The surface this binder covers is a loop and its flanking strands, studded with valines and arginines, together with neighbouring helices. It belongs to carbon monoxide dehydrogenase subunit G from Bacillota, and the binder is a 90-residue miniprotein that meets it with strands and loops.

Target sequence: MHLHYDGELTIAAPQEKVWEFINDPARVGPCLPDLQQLDIKDERHFDAVVRIGVGPVRGRFRMEVELQPEEAPRRGGLRLRGSGMGSGLQLQARIELEPAGDGTTRFRWEADADVSGPLATVGGRLLDNQARKVTEQLFASIRASLENGARTGPAGSSAASEGA

Starting binder: MKLEVGKKYRMYIDFDGDITVHEALLTRLDGDRITLAVYVKALDLYVVYNLEKIGDNRYFGIASVVILENGKYRTLFQYENYVRLEEINQ

The two are predicted to dock like this:
């Protein structure tokens, strides 16, 4: 099953700060909703385990993420390979940053995903619910961290994750 | 609490600290092992819990997400759950 999502938001932070944030596993990784485990491998690679579900239908999804900067500070993306609940996921995302005036940044993104196994059979309702949850919470957390200017290491960033 | 097959119970599901509450039908009771079924209206499917008692009204085991296809049930995927049961009074 192939899925496509896209969106756009404006972040009240300079483009260079947005770029640095989203390309740092230690800063972007904690922005994942329902994060259970985060394992930073290096400057471009991290693994994560997240909770997903609708009502009593619950599961853990393990993800391997490779951040893919292309043209700093403007274009990049990521590749994600995931598994959980007997299913597989391959996702490729692309992002583009543009100045939006007055020290703000326009953030455009798109993602293409291929889902295999039982989750593809349950279909788009479960997957769309999770995609909506992930995208809304992820970008709210990213925006909150950047707009508050209160970026510290993961040990000192609890206020930013709660502020999303 | 005394369990009876065919009765409904209030079921608290603990999945990694995320607690949700559902109405479940007890379909099997065999010593310390029970089977509960929950209908998920939003997805038009069932979750079937095969659990073993681990304490007072507390259970642990396998949840199976099940659909009905062509008159037959098919398990889509499974996961582990901690469960606590309460009676539904009135």
């Amino acid at each position: 099953m192939h899925l496509h999502y896209d969106g756009e938001l404006t972040i009240a932070a300079p483009q260079e700060k947005v770029w640095e944030f989203i390309n740092d596993p230690a800063r972007v990784g904690p922005c994942l909703p329902d994060l259970q485990q985060l394992d930073i491998k290096d400057e471009r690679h991290f693994d994560a385990v997240v909770r997903i579900g609708v009502g009593p239908v619950r599961g853990r999804f393990r993800m391997e993420v490779e951040l893919q900067p292309e043209e700093a500070p403007r274009r990049g993306g990521l590749r994600l390979r995931g598994s959980g609940m007997g299913s597989g996921l391959q996702l490729q995302a692309r992002i583009e940053l543009e100045p939006a005036g007055d020290g703000t940044t326009r953030f455009r993104w798109e993602a293409d995903a291929d889902v295999s196994g039982p989750l593809a059979t349950v279909g788009g309702r479960l997957l769309d619910n999770q995609a909506r949850k992930v995208t809304e919470q992820l970008f709210a957390s990213i925006r909150a961290s950047l707009e508050n200017g209160a970026r510290t290491g993961p040990a000192g960033s609890s206020a930013a994750s709660e502020g999303a | 609490m005394k369990l009876e097959v065919g009765k409904k119970y209030r079921m608290y599901i603990d999945f990694d600290g995320d607690i949700t509450v559902h109405e479940a039908l007890l379909t099997r009771l065999d010593g310390d092992r029970i089977t509960l079924a929950v209908y998920v209206k939003a997805l038009d499917l069932y979750v079937v819990y095969n659990l073993e008692k681990i304490g007072d009204n507390r259970y642990f085991g396998i949840a199976s997400v099940v659909i009905l296809e062509n008159g037959k049930y098919r398990t889509l995927f499974q996961y582990e759950n901690y469960v606590r049961l309460e009676e539904i009074n009135q």

Every structure and every verdict on binding here comes from computation, with no experiment behind it.

At the outset, binder Ile13, His22 and Val40 gather around Pro56 in the target's loop. Binder Phe15, Asp16 and Asp18 meet the target's Arg51, Arg58 and Arg60, while binder Ala42, Leu43 and Phe77 reach its helices. Each mutant is made from the current lead and compared with it, beginning with this design.

Q: What does D18E, in the binder's second strand, do?

A: It is predicted to be neutral. Asp18 already lies against target Arg51 and forms a salt bridge with Arg58. The longer glutamate pairs with both arginines, but the added bridge brings no evident gain, and Asp18 stays.

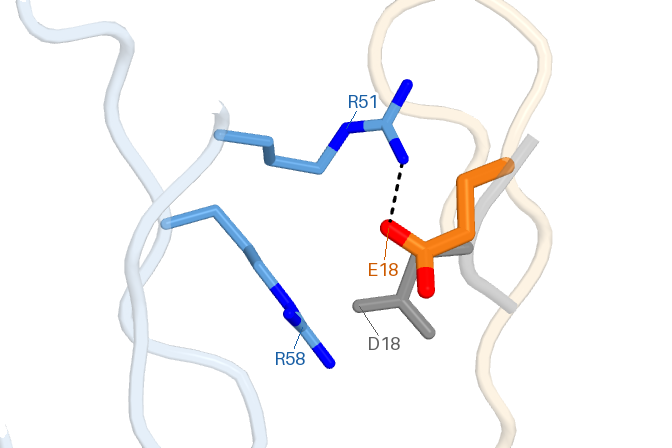
D18E beside target Arg51 and Arg58, with the old side chain gray, the new one orange and target residues blue. Here and below, any dashes link polar atoms that lie close in one sampled model; the discussion ignores those that don't recur across predictions.

Q: How about L45V in strand 4 with F77N in strand 6?

A: The pair is predicted to weaken binding and is dropped. Phe77 rests on target Val57, Met85 and Pro118, while Leu45 grazes target Val57 and Val122. The mutant cannot be placed reliably. A small, polar asparagine probably suits that greasy patch poorly, though either edit could be responsible.

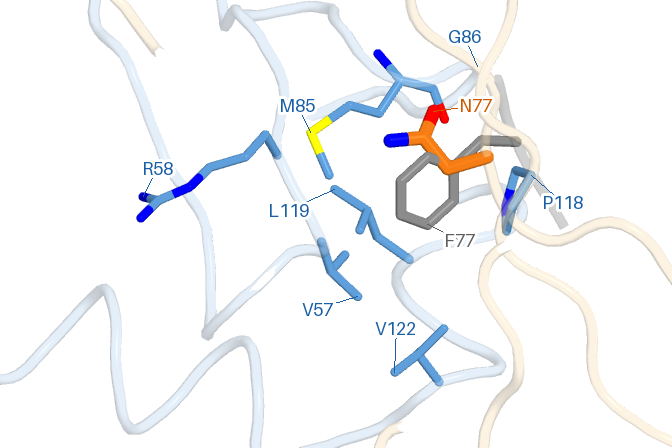
F77N overlaid on the lead's pose, near target Val57, Met85 and Pro118.

Q: Suppose we try F77I, along with G61A in strand 5?

A: The modelled interaction stays about the same, so the current lead stands. Binder position 61 makes no lasting contact either way. Ile77 keeps target Met85 and Pro118 but loses Val57, and binder Tyr79 loses its hydrogen bond to the backbone of target Arg58. Another hydrophobic residue seems tolerable at 77, at least in this setting.

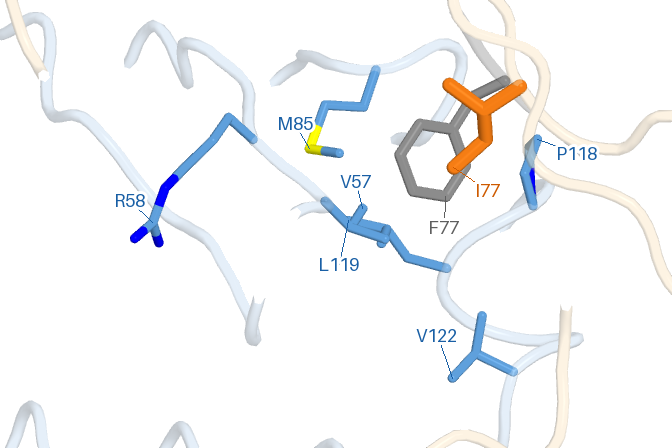
F77I among target Val57, Met85 and Pro118.

Q: What follows from D18T, V40I, V47E and F77M, in strands 2, 3, 4 and 6?

A: This mutant is predicted to impair binding and is set aside. With no dependable pose, we must reason from the old contacts. Threonine cannot replace Asp18's salt bridge to target Arg58, and Glu47 puts a charge where valine brushes target Pro56 and Val57. The milder swaps at 40 and 77 may also contribute.

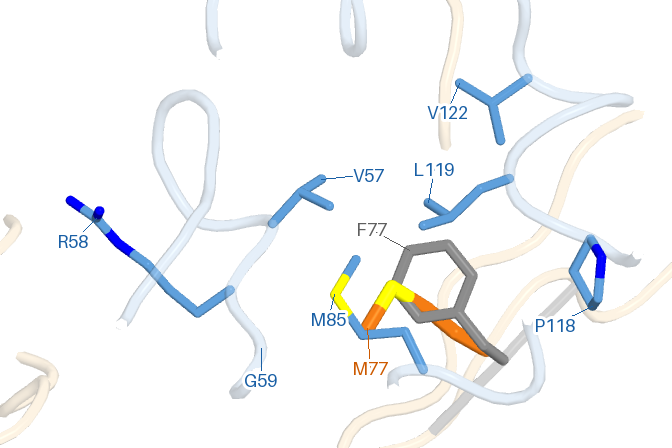
F77M superimposed on the lead's pose, with target Val57, Met85 and Pro118.

Q: And A42K, in a loop, with Y49F in strand 4?

A: Together they are predicted to strengthen binding, and this mutant becomes the current lead. Lys42 keeps alanine's backbone hydrogen bond to target Arg125, and Phe49, like tyrosine, only skims target Pro56. Binder Val47 now settles against that proline, while binder Tyr79 loses its bond to target Arg58. These small shifts neither explain the gain clearly nor single out one edit.

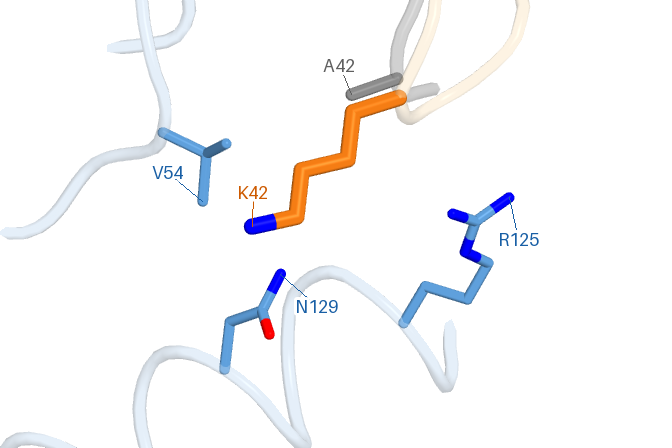
A42K near target Val54, Arg125 and Asn129.

Q: What happens with I13M and F15Y in strand 1, H22I in strand 2, and L45E?

A: The set is predicted to be strongly deleterious, yields no trustworthy pose and is discarded. In the current lead, Ile13 and His22 flank target Pro56, and Phe15 lies across target Arg51, Arg58, Gly59 and Arg60. Disturbing these neighbours together, while placing Glu45 near the target's nonpolar Val57 and Val122, plausibly spoils the fit.

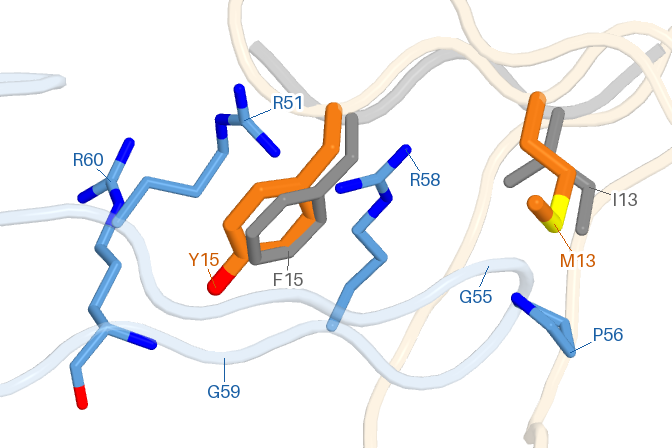
F15Y and I13M with target Arg51, Pro56, Arg58 and Arg60.

Q: Where does K42Y take us, combined with R74A in strand 6?

A: The modelled interaction gets weaker, and neither edit is kept. Tyr42 touches target Asn129 but gives up the backbone bond to Arg125. Ala74 sits against target Thr121 and Val122, where arginine hardly reached Thr121. The whole binder shifts, and despite some new contacts, its His22, Val40 and Leu43 leave target Gly55, Pro56 and Val54, respectively. That altered grip on the loop may be the cost.

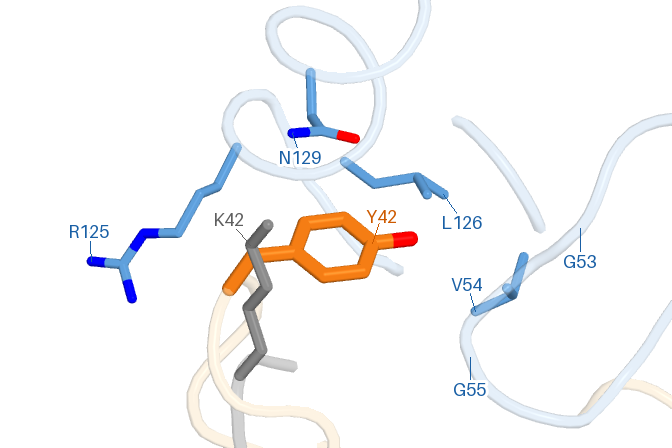
K42Y with target Val54, Arg125, Leu126 and Asn129.

Q: What about K42W alone?

A: It is predicted to improve binding greatly, giving us a new current lead. Trp42 retains the backbone bond to target Arg125 and adds packing against Val54, Arg125, Leu126 and Asn129. Its broad ring apparently ties the target's strand to its helix, outweighing contacts lost by binder Leu43 and Leu76. Because the edit comes alone, it earns the credit.

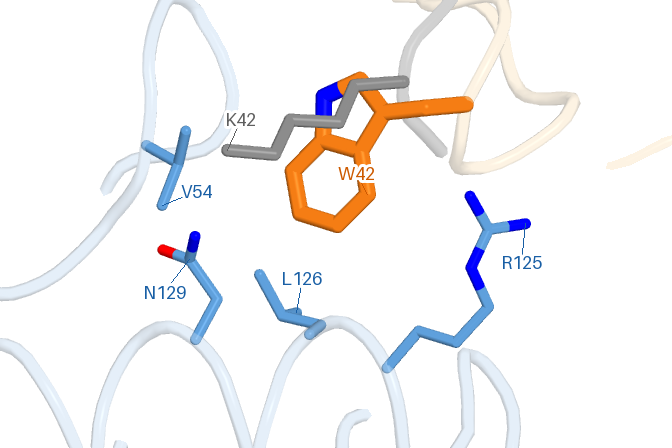
K42W with target Val54, Arg125, Leu126 and Asn129.

Q: How does the binder take I13T, F15I and L45A, plus I67L in strand 5?

A: These edits are predicted to weaken binding sharply and are left behind. No reliable pose emerges. The first three shrink side chains that cover target Pro56, the arginine cluster and Val122, so lost packing is a reasonable guess. Binder Ile67 has only a glancing contact with target Thr121.

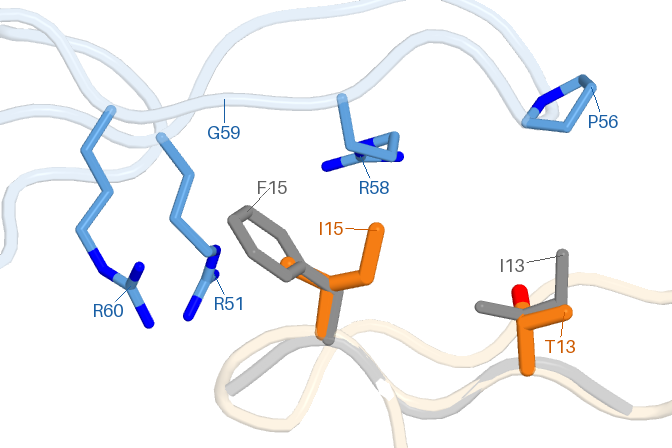
F15I and I13T overlaid on the lead's pose, by target Arg51, Pro56, Arg58 and Arg60.

Q: What is the effect of N81V, in strand 6?

A: It is predicted to be neutral and is not adopted. Neither asparagine nor valine makes steady contact with the target, so the change in polarity presumably goes unfelt at the interface.

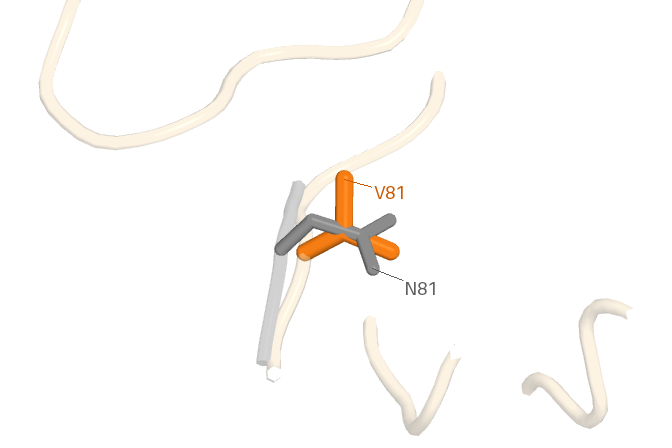
N81V, with no target residue near enough to draw.

Q: Now take I13Q and D14E in strand 1, E69K in strand 5 and Y79F in strand 6. What do you expect?

A: The combination is predicted to be beneficial, and all four edits enter the current lead. Gln13 still lies against target Pro56 and adds a hydrogen bond to its backbone, which isoleucine's side chain cannot make. Phe79 gives up tyrosine's bond to that backbone and rests on target Val57 and Arg58. Binder Thr20 gains a hydrogen bond to target Arg58, and binder Val38 reaches the proline. Positions 14 and 69 make no steady contact. Glutamine may be taking over tyrosine's polar job, but no edit is isolated.

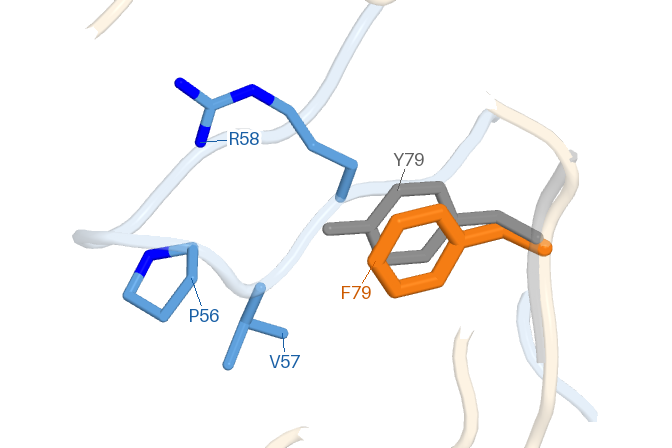
Y79F alongside target Pro56, Val57 and Arg58.

Q: What comes of F15Q and H22K with the loop edits W42F and L43F?

A: The modelled interaction gets much weaker, with no credible pose, so the current lead holds. The binder loses Phe15's ring over the target's arginines and His22's ring beside target Gly55 and Pro56. Both loop residues touching target Leu126 also change shape. Any of these could matter.

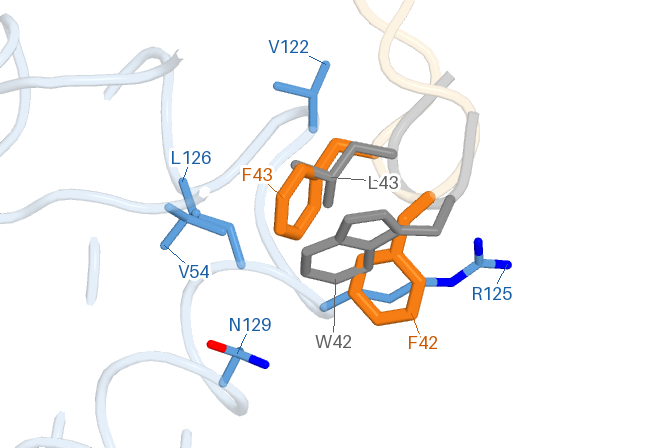
W42F and L43F near target Val54, Arg125, Leu126 and Asn129.

Q: And if we make Q13L, W42A, K69E and F79Y?

A: This mutant is predicted to be deleterious and is passed over. Ala42 keeps the backbone bond to target Arg125 but none of tryptophan's packing. Leu13 touches target Pro56 without a hydrogen bond, Tyr79 regains one there, and Glu69 just brushes target Thr121. Binder Thr20 and Leu45 lose their contacts too. Removing the large ring probably hurts, though it shares the blame.

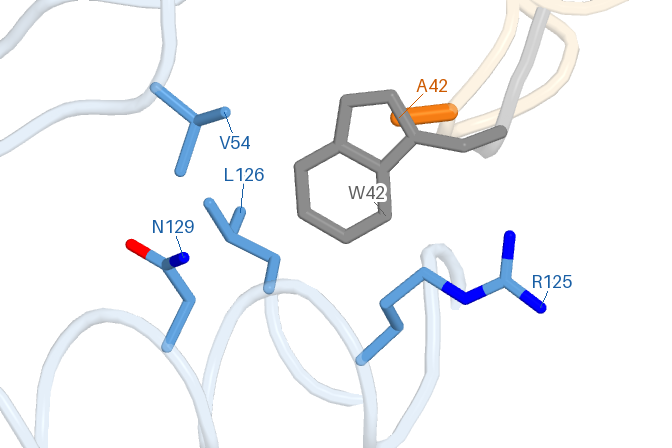
W42A facing target Val54, Arg125, Leu126 and Asn129.

Q: How does V40W, in strand 3, fare?

A: It is predicted to impair binding, so Val40 remains. Valine touches only target Pro56, whereas tryptophan spreads across Val54, Gly55, Pro56 and Val57. Yet binder Trp42 loses target Val54 and Asn129. The two rings appear to compete for space, so extra contact at one position can come at a neighbour's expense.

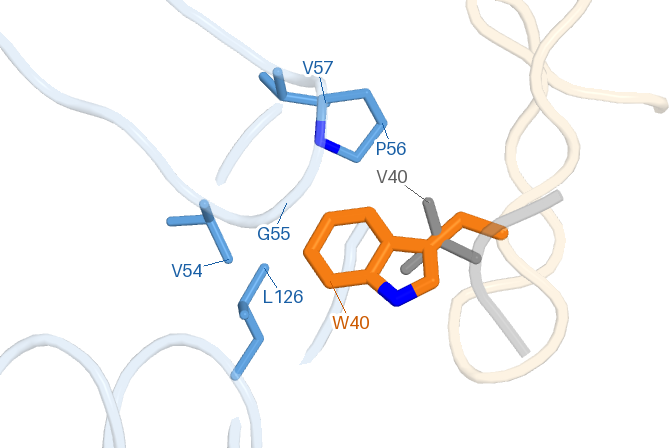
V40W with target Val54, Gly55, Pro56, Val57 and Leu126.

Q: What do A37I in strand 3, L45F in strand 4, and K72H and F77I in strand 6 produce?

A: They are predicted to weaken binding greatly, and none is retained. Positions 37 and 72 make no steady contact before or after. Phe45 extends from target Val122 to Val57 and Leu126, while Ile77 keeps target Met85 but trades Val57 and Leu119 for Pro118. Binder Asp18 loses its salt bridge to target Arg58. Since an earlier mutant tolerates F77I, crowding at 45 or strain within the binder may be involved, but the contacts do not explain so large a drop.

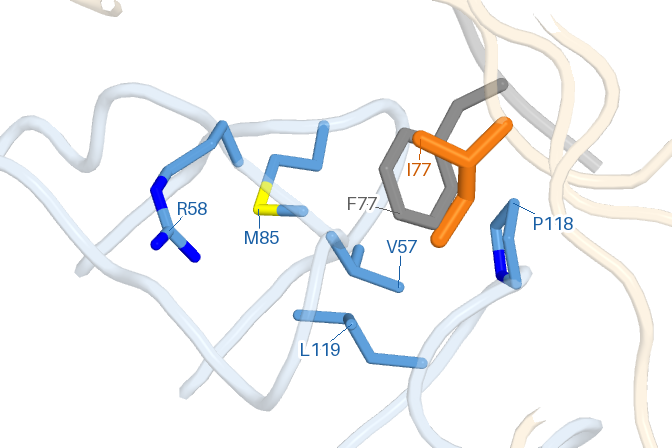
F77I beside target Val57, Met85, Pro118 and Leu119.

The best design overall carries I13Q, D14E, A42W, Y49F, E69K and Y79F relative to the start. It is predicted to bind far more strongly, and its interface is modelled with confidence.

Final binder: MKLEVGKKYRMYQEFDGDITVHEALLTRLDGDRITLAVYVKWLDLYVVFNLEKIGDNRYFGIASVVILKNGKYRTLFQFENYVRLEEINQ

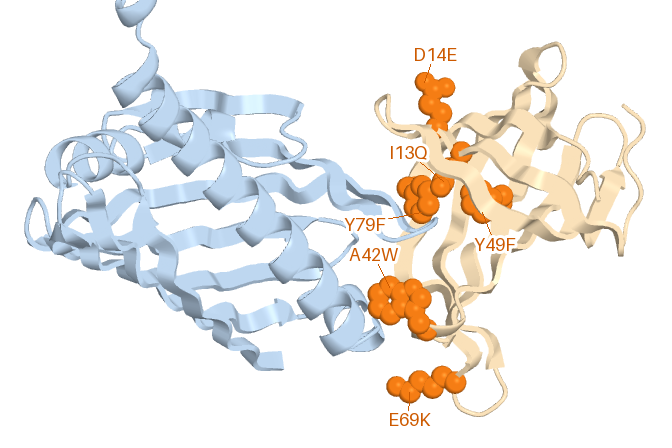
The final complex, with the target pale blue, the binder pale orange and side chains that differ from the start as orange spheres.

So what does this target want? The predictions most clearly favor tryptophan at binder position 42, spanning target Val54, Arg125, Leu126 and Asn129 with its backbone hydrogen bond intact. Around target Pro56, they favor binder His22, compact valines at 38, 40 and 47, and a hydrogen-bonding Gln13 accompanied by Phe79, though that pairing is supported only by grouped edits.

Against the target's arginines, the favored binder offers aromatic Phe15, acidic Asp16, either acid at 18 and the hydroxyl of Thr20. Hydrophobic binder residues at 43, 45, 65 and 77 cover target Val57, Met85, Leu119, Val122 and Leu126. The predictions disfavor a bulky ring at 40 beside Trp42. Less certainly, since these edits come in groups, they also disfavor replacing Phe15, His22 or Leu45, shrinking Trp42, and bringing polar or charged side chains onto the hydrophobic patch.